User: My target is a reverse transcriptase-like protein: MRLVLYADGAARGNPGPAGAGAVLYDEKGKLLAELAHPLGRATNNVAEYSALILGLEEAKRRGATAVDVRMDSLLVVQQMRGLWRIKHPGLVPLALRAGQLLASFPEREIHHVPREENSAADELSNRAIDEGEITA
My starting nanobody is: QVQLQESGGGLVQPGGSLRLSCAASGFTVSDYTMSWVRQAPGEGREWVSDITWFVGITFYADSVKGRFTIARDNVKNTLYLLMDSLKSDDTAVYYCARPDSPDDGEEPPGLHWGQGTQVTVSS

The two are predicted to dock like this:
């Protein structure tokens, strides 16, 4: 089973109130899941990695054997491809977890997409911030 | 001194298999994202596959997915490309590549290249 994952993290401030959003589709474009998770205070890059992890964990739970990840964070995409160093100590454990999840799928892809192509995940990440601020 | 030496190329019939090797010296292959890249006659270089330095995550170009496997042997300090179901379109010089140095930011690093090994798929 091949799933398409869109993920986005949002932070209002860097650091600031943050949220993770992820959307899963099957390969025919059918919506399978919408995920939103508040992160408390985090940097934007922590939120981006957290969103990737959120989506990959759900794809794994659903028994995906192939995952196509799409994100508008060039930093995360390039770091997951091993093309950019992971310099910030706060990102290393998240990158390790995300990498382990990616490696656990028999087939994986990760691609950068323009921000306008990631609007569903962006909406979920912002919804997570709003809900977290209300309940906090 | 960073050195990369590819070997294992040759002439093979369509549907055949080859294993390419890239012997590395002057660095540890598991410390770097390693790549295979190929160049067909008269064409630019085409990315084939990566294996990442951390965790060993593998990625493949669509043109080779399901047919090629990238692997590394950390004891022998060697990168491999296992090629199955070869087609005439796979005819190229194959290079292994390593980044010049870890990049600090948003620019891709330069690459160290080997001399290449010729793969020819012909009846």
């Amino acid at each position: 089973m091949r799933l398409v994952l869109y993920a986005d993290g949002a932070a209002r401030g860097n650091p600031g109130p943050a949220g993770a959003g992820a959307v899963l589709y099957d390969e025919k474009g059918k919506l399978l899941a919408e995920l939103a998770h508040p992160l408390g205070r985090a940097t934007n890059n922590v939120a981006e990695y957290s969103a990737l992890i959120l989506g990959l964990e759900e794809a794994k739970r659903r028994g995906a054997t192939a995952v196509d990840v799409r994100m508008d964070s060039l930093l995360v995409v390039q770091q997951m491809r091993g093309l950019w160093r992971i310099k910030h100590p706060g990102l290393v454990p998240l990158a390790l977890r995300a990498g382990q999840l990616l490696a656990s799928f028999p087939e994986r892809e990760i691609h950068h997409v323009p921000r306008e192509e990631n609007s569903a995940a962006d909406e979920l990440s912002n919804r997570a911030i709003d809900e977290g601020e209300i309940t906090a | 001194q960073v050195q990369l030496q590819e070997s294992g190329g040759g002439l093979v019939q369509p549907g055949g298999s080859l294993r390419l090797s890239c012997a590395a010296s002057g660095f540890t292959v598991s410390d770097y994202t390693m790549s295979w890249v190929r160049q067909a006659p008269g064409e630019g270089r085409e990315w084939v596959s990566d294996i990442t330095w951390f965790v060993g995550i593998t990625f493949y170009a669509d043109s080779v997915k399901g047919r090629f496997t990238i692997a590394r042997d950390n004891v022998k300090n060697t990168l491999y490309l296992l090629m199955d179901s070869l087609k005439s379109d796979d005819t190229a010089v194959y290079y292994c590549a390593r980044p010049d140095s870890p990049d600090d930011g948003e620019e891709p690093p330069g690459l160290h290249w080997g001399q290449g090994t010729q793969v020819t798929v012909s009846s």

Reply: Every structure and binding effect described here comes from computational prediction rather than laboratory measurement.

User: Numbering sequentially along each chain, would ordering P102V give me a better binder?

Reply: Pro102, in the binder's CDR3 loop, rests against the target's Arg85. Yes, the mutant is predicted to bind better. Valine lies against the target's Trp84 instead, while binder Thr33 loses its packing on target Gly82. Removing the proline ring may let CDR3 settle more comfortably against this target loop. This mutant becomes the template, the design that further mutations build on.

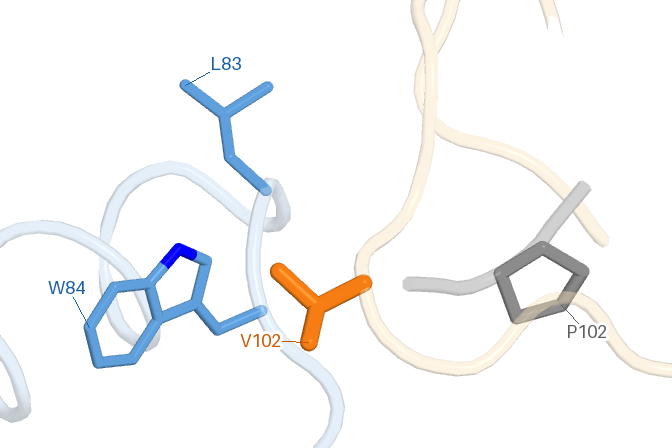
P102V near target Leu83 and Trp84, with the old binder overlaid on the new pose, the old side chain gray, the new one orange and target residues blue. These views use one predicted model apiece and draw its polar contacts as dashes; some don't hold up in repeat predictions, and the text doesn't count them.

User: Does D50T sacrifice binding strength?

Reply: Asp50, in the binder's CDR2, forms a salt bridge with Arg81 on a target helix. Yes, a great deal of predicted strength is lost. The mutant has no reliable docked position, probably because neutral threonine cannot balance the arginine's positive charge. Asp50 stays.

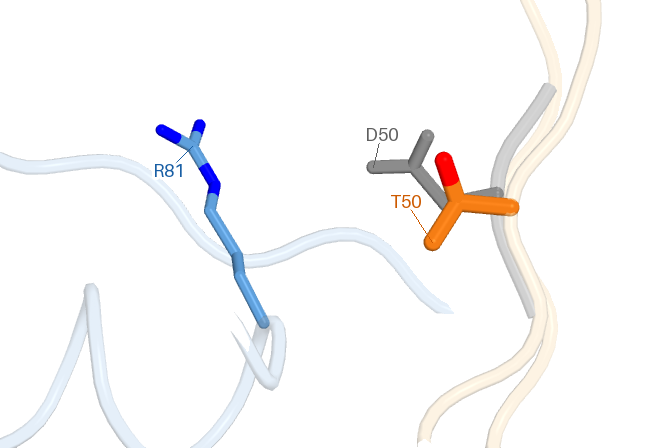
D50T beside the target's Arg81.

User: What's the binding verdict on T52D?

Reply: Thr52 in CDR2 sits against the target's Arg81 and Gly82. The verdict is unfavorable, with much weaker binding expected. No trustworthy complex emerges. Although an arginine is nearby, this spot may be too snug for a carboxylate, which is costly to strip of water.

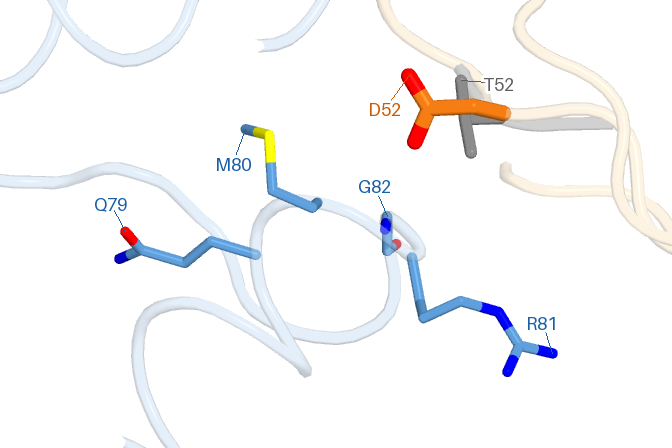
T52D overlaid on the template's pose, with target Gln79, Met80, Arg81 and Gly82.

User: Is it true that F59Q would leave binding unaffected?

Reply: Phe59 in CDR2 lies across the target's Arg81, Arg108 and Ile110, spanning helix and strand. No, predicted binding drops sharply. The mutant's placement is uncertain, but flexible, polar glutamine is probably a poor substitute for a flat ring that can cover isoleucine and the arginines' long side chains.

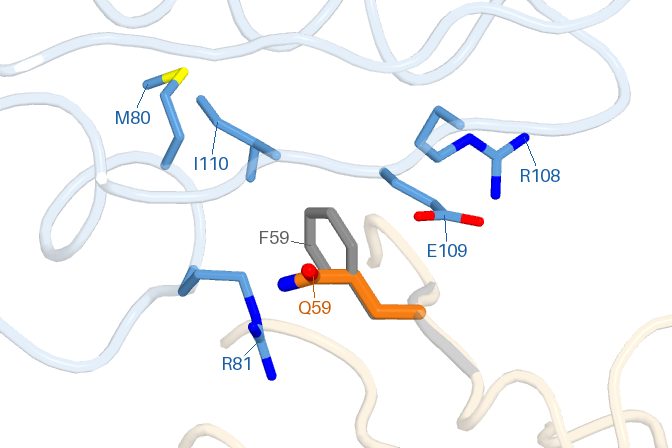
F59Q overlaid on the template's pose, with target Arg81, Arg108, Glu109 and Ile110.

User: Gain, loss or no change from T58D?

Reply: Thr58 in CDR2 hydrogen-bonds to the target's Arg108 through both backbone and side chain. The prediction is a large loss, with no dependable binding geometry. Aspartate could attract arginine in principle, so the result suggests that threonine's shape and hydroxyl position matter more here than an opposite charge.

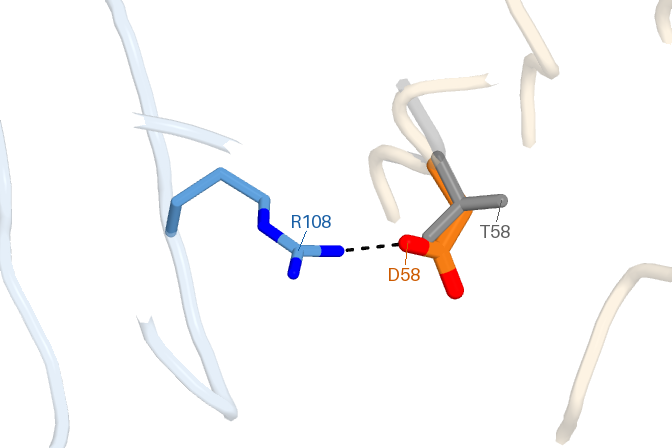
T58D beside the target's Arg108.

User: Does F54Y weaken or strengthen the association?

Reply: Phe54 in CDR2 touches Met80 on a target helix. The mutation greatly weakens the modelled association, and the binder cannot be placed with confidence. Tyrosine adds only a hydroxyl, which may crowd this nonpolar site or be buried without a hydrogen-bond partner.

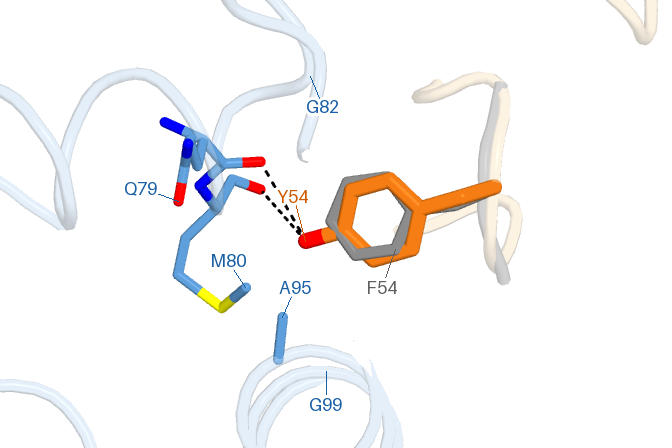
F54Y among target Gln79, Met80, Gly82, Ala95 and Gly99.

User: Would T52W give me a better binder than I have now?

Reply: The template still has Thr52 against target Arg81 and Gly82. No, this mutant is predicted to be far worse, and it finds no convincing fit. Tryptophan is probably too bulky. Together with T52D, this suggests that the position needs something small and uncharged.

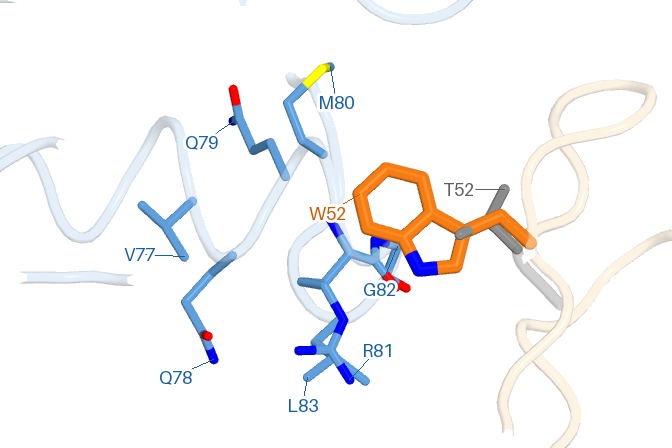
T52W overlaid on the template's pose, with the target stretch from Val77 to Leu83.

User: Does D104E sacrifice binding strength?

Reply: Asp104 in CDR3 has no consistent contact with the target. No, predicted strength improves. Glutamate keeps the charge but is one carbon longer, and it reaches the target's Trp84, which binder Val102 now leaves. Binder Ser101 gains hydrogen bonds to target Gly82 and Arg85, and binder Asp103 gains a salt bridge to that arginine. The benefit may therefore come from the whole loop resettling. D104E joins P102V in the template.

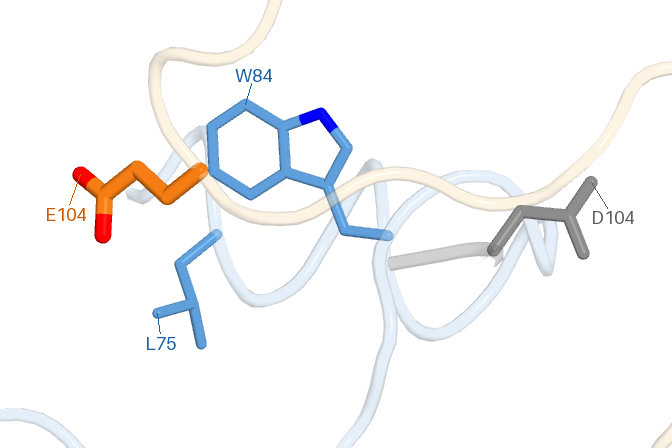
D104E near target Leu75 and Trp84, with the old binder overlaid on the new pose.

User: What's the verdict on S101A?

Reply: Ser101 in CDR3 hydrogen-bonds to the backbone of target Gly82, while its own backbone bonds to target Arg85. The prediction shows no real change. Alanine keeps the backbone bond and leans on target Trp84, perhaps offsetting the lost hydroxyl bond and binder Asp103's lost packing against Arg85. The template keeps serine.

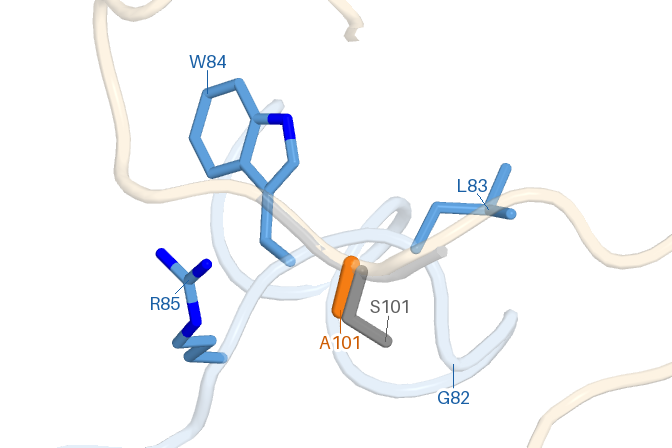
S101A beside target Gly82, Leu83, Trp84 and Arg85.

User: Is it true that I57A would leave binding as it is?

Reply: Ile57 in CDR2 contacts Gly99 on a target helix and Arg108 on a target strand. No, binding is expected to fall steeply. No reliable complex is predicted, and alanine's lone methyl probably leaves a gap where isoleucine bridges the two.

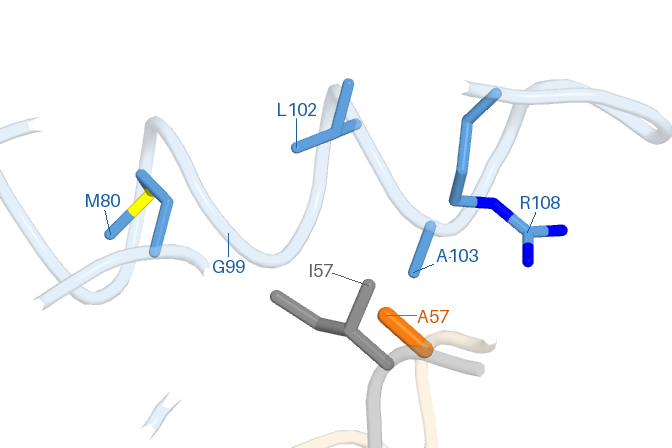
I57A among target Met80, Gly99, Leu102, Ala103 and Arg108.

User: Gain, loss or no change from D50V?

Reply: Binder Asp50 still pairs with target Arg81. The computed result is a large loss, again without a credible docked arrangement. Polar threonine and nonpolar valine both fare badly, which points to the missing negative charge, although their shared branched shape could also contribute.

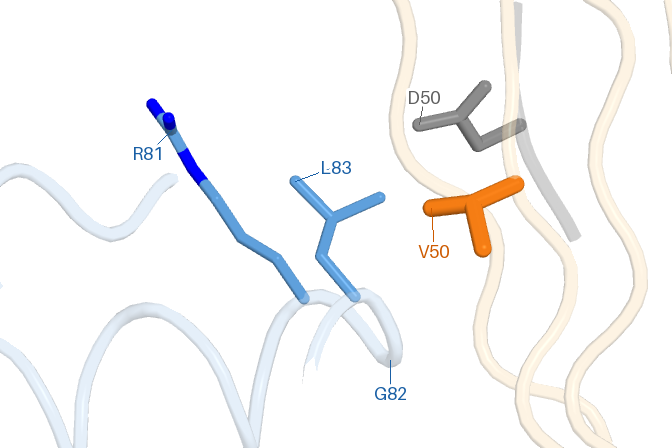
D50V near target Arg81, Gly82 and Leu83.

User: Does L111R weaken or strengthen the association?

Reply: Leu111 in CDR3 makes no lasting contact with the target. The mutation strengthens the predicted association. Arginine makes no lasting contact either, and binder Asp103 loses its packing on target Arg85 while keeping the salt bridge. The contacts do not explain this gain. L111R is carried into the template.

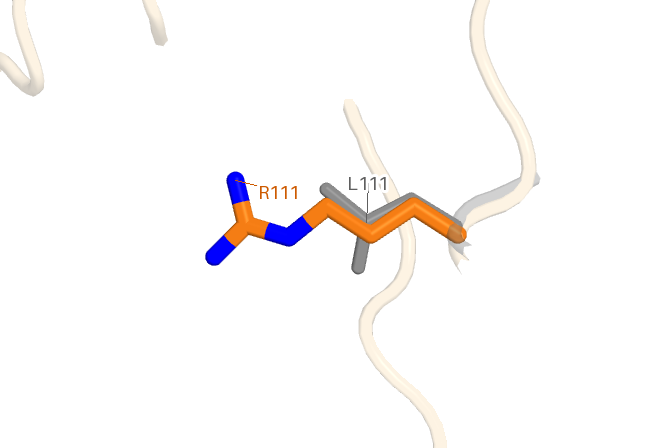
L111R, with no target residue close enough to be drawn.

User: Would ordering F54M give me a better binder?

Reply: In the current template, Phe54 nestles among the target's Met80, Ile86, Ala95 and Leu96. No, a far worse binder is predicted. Methionine keeps Ile86 and Leu96 but loses Met80 and Ala95. Elsewhere, binder Glu104 picks up target Leu75, but binder Val55 leaves target Gln100, and binder Glu106 loses its salt bridge to target Arg85. A slim, flexible chain apparently cannot fill this hydrophobic patch as the ring does.

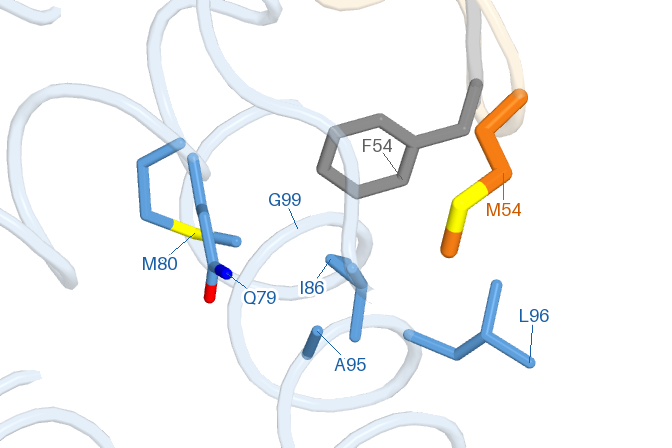
F54M among target Met80, Ile86, Ala95 and Leu96.

User: Does V55A sacrifice binding strength?

Reply: Val55 in CDR2 presses on Gly99 and Gln100 of a target helix. Yes, the predicted cost is large. Alanine only grazes target Gly99 and Ala103. Glycine's lack of a side chain leaves a shallow dip in a helix, which valine's two methyl groups probably fill better.

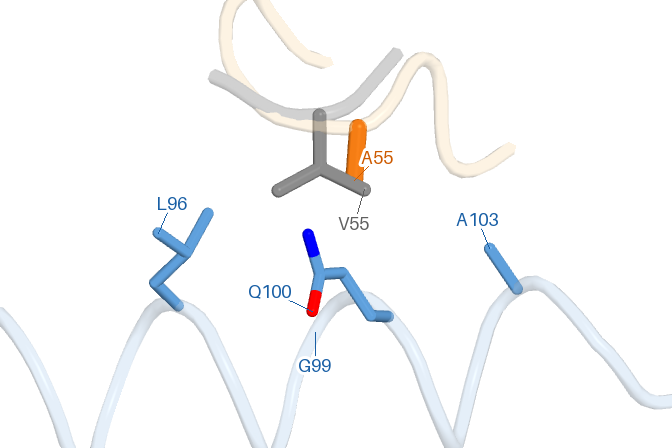
V55A facing target Leu96, Gly99, Gln100 and Ala103.

User: What's the binding verdict on F54S?

Reply: Binder Phe54 still covers target Met80, Ile86, Ala95 and Leu96. The verdict is unfavorable, with far weaker binding predicted and no well-defined complex. Small, polar serine would leave the patch largely bare. Taken with tyrosine and methionine, it suggests a need for both phenylalanine's shape and its wholly nonpolar ring.

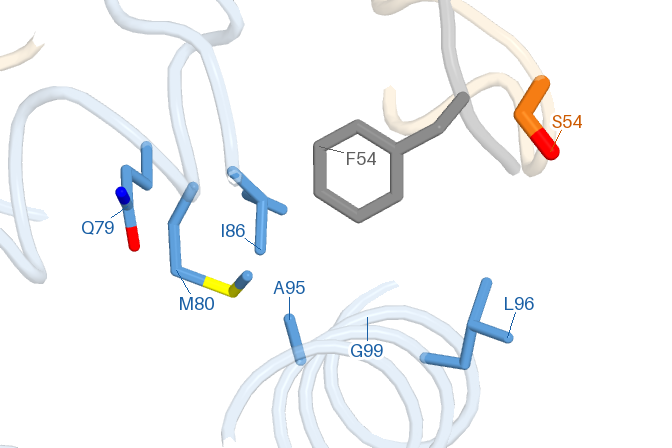
F54S among target Met80, Ile86, Ala95 and Leu96.

User: Which design comes out best overall?

Reply: The mutant carrying P102V, D104E and L111R is predicted to bind far better than the start, with a confidently modelled interface. Its sequence is: QVQLQESGGGLVQPGGSLRLSCAASGFTVSDYTMSWVRQAPGEGREWVSDITWFVGITFYADSVKGRFTIARDNVKNTLYLLMDSLKSDDTAVYYCARPDSVDEGEEPPGRHWGQGTQVTVSS

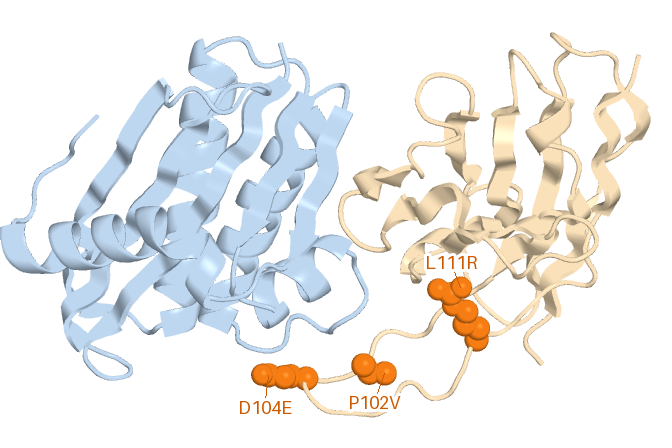
The whole final complex, with the target pale blue, the binder pale orange and the side chains changed by P102V, D104E and L111R as orange spheres.

User: What does this target want from a binder?

Reply: The predictions favor a closely fitted CDR2. Its polar anchors are a negative Asp50 for target Arg81 and a hydrogen-bonding Thr58 for target Arg108, with small, neutral Thr52 against target Gly82. Phenylalanine suits binder position 54, on the hydrophobic patch around target Met80, and position 59, across the two arginines. Branched, nonpolar Val55 and Ile57 cover the target helix at Gly99.

CDR3 appears more adaptable. There the predictions favor Val102, whose backbone bonds to target Leu83 and Arg85 in the final design, and Glu104, long enough to reach target Trp84. Binder Asp103 and Glu106 pair with target Arg85, though neither is tested by mutation. Binder position 101 accepts serine or alanine, and Arg111 is favored for unclear reasons.

The predictions argue against removing the charge at binder position 50, adding bulk or an acid at 52, placing an acid at 58, trimming 55 or 57, or replacing either phenylalanine, even with tyrosine at 54.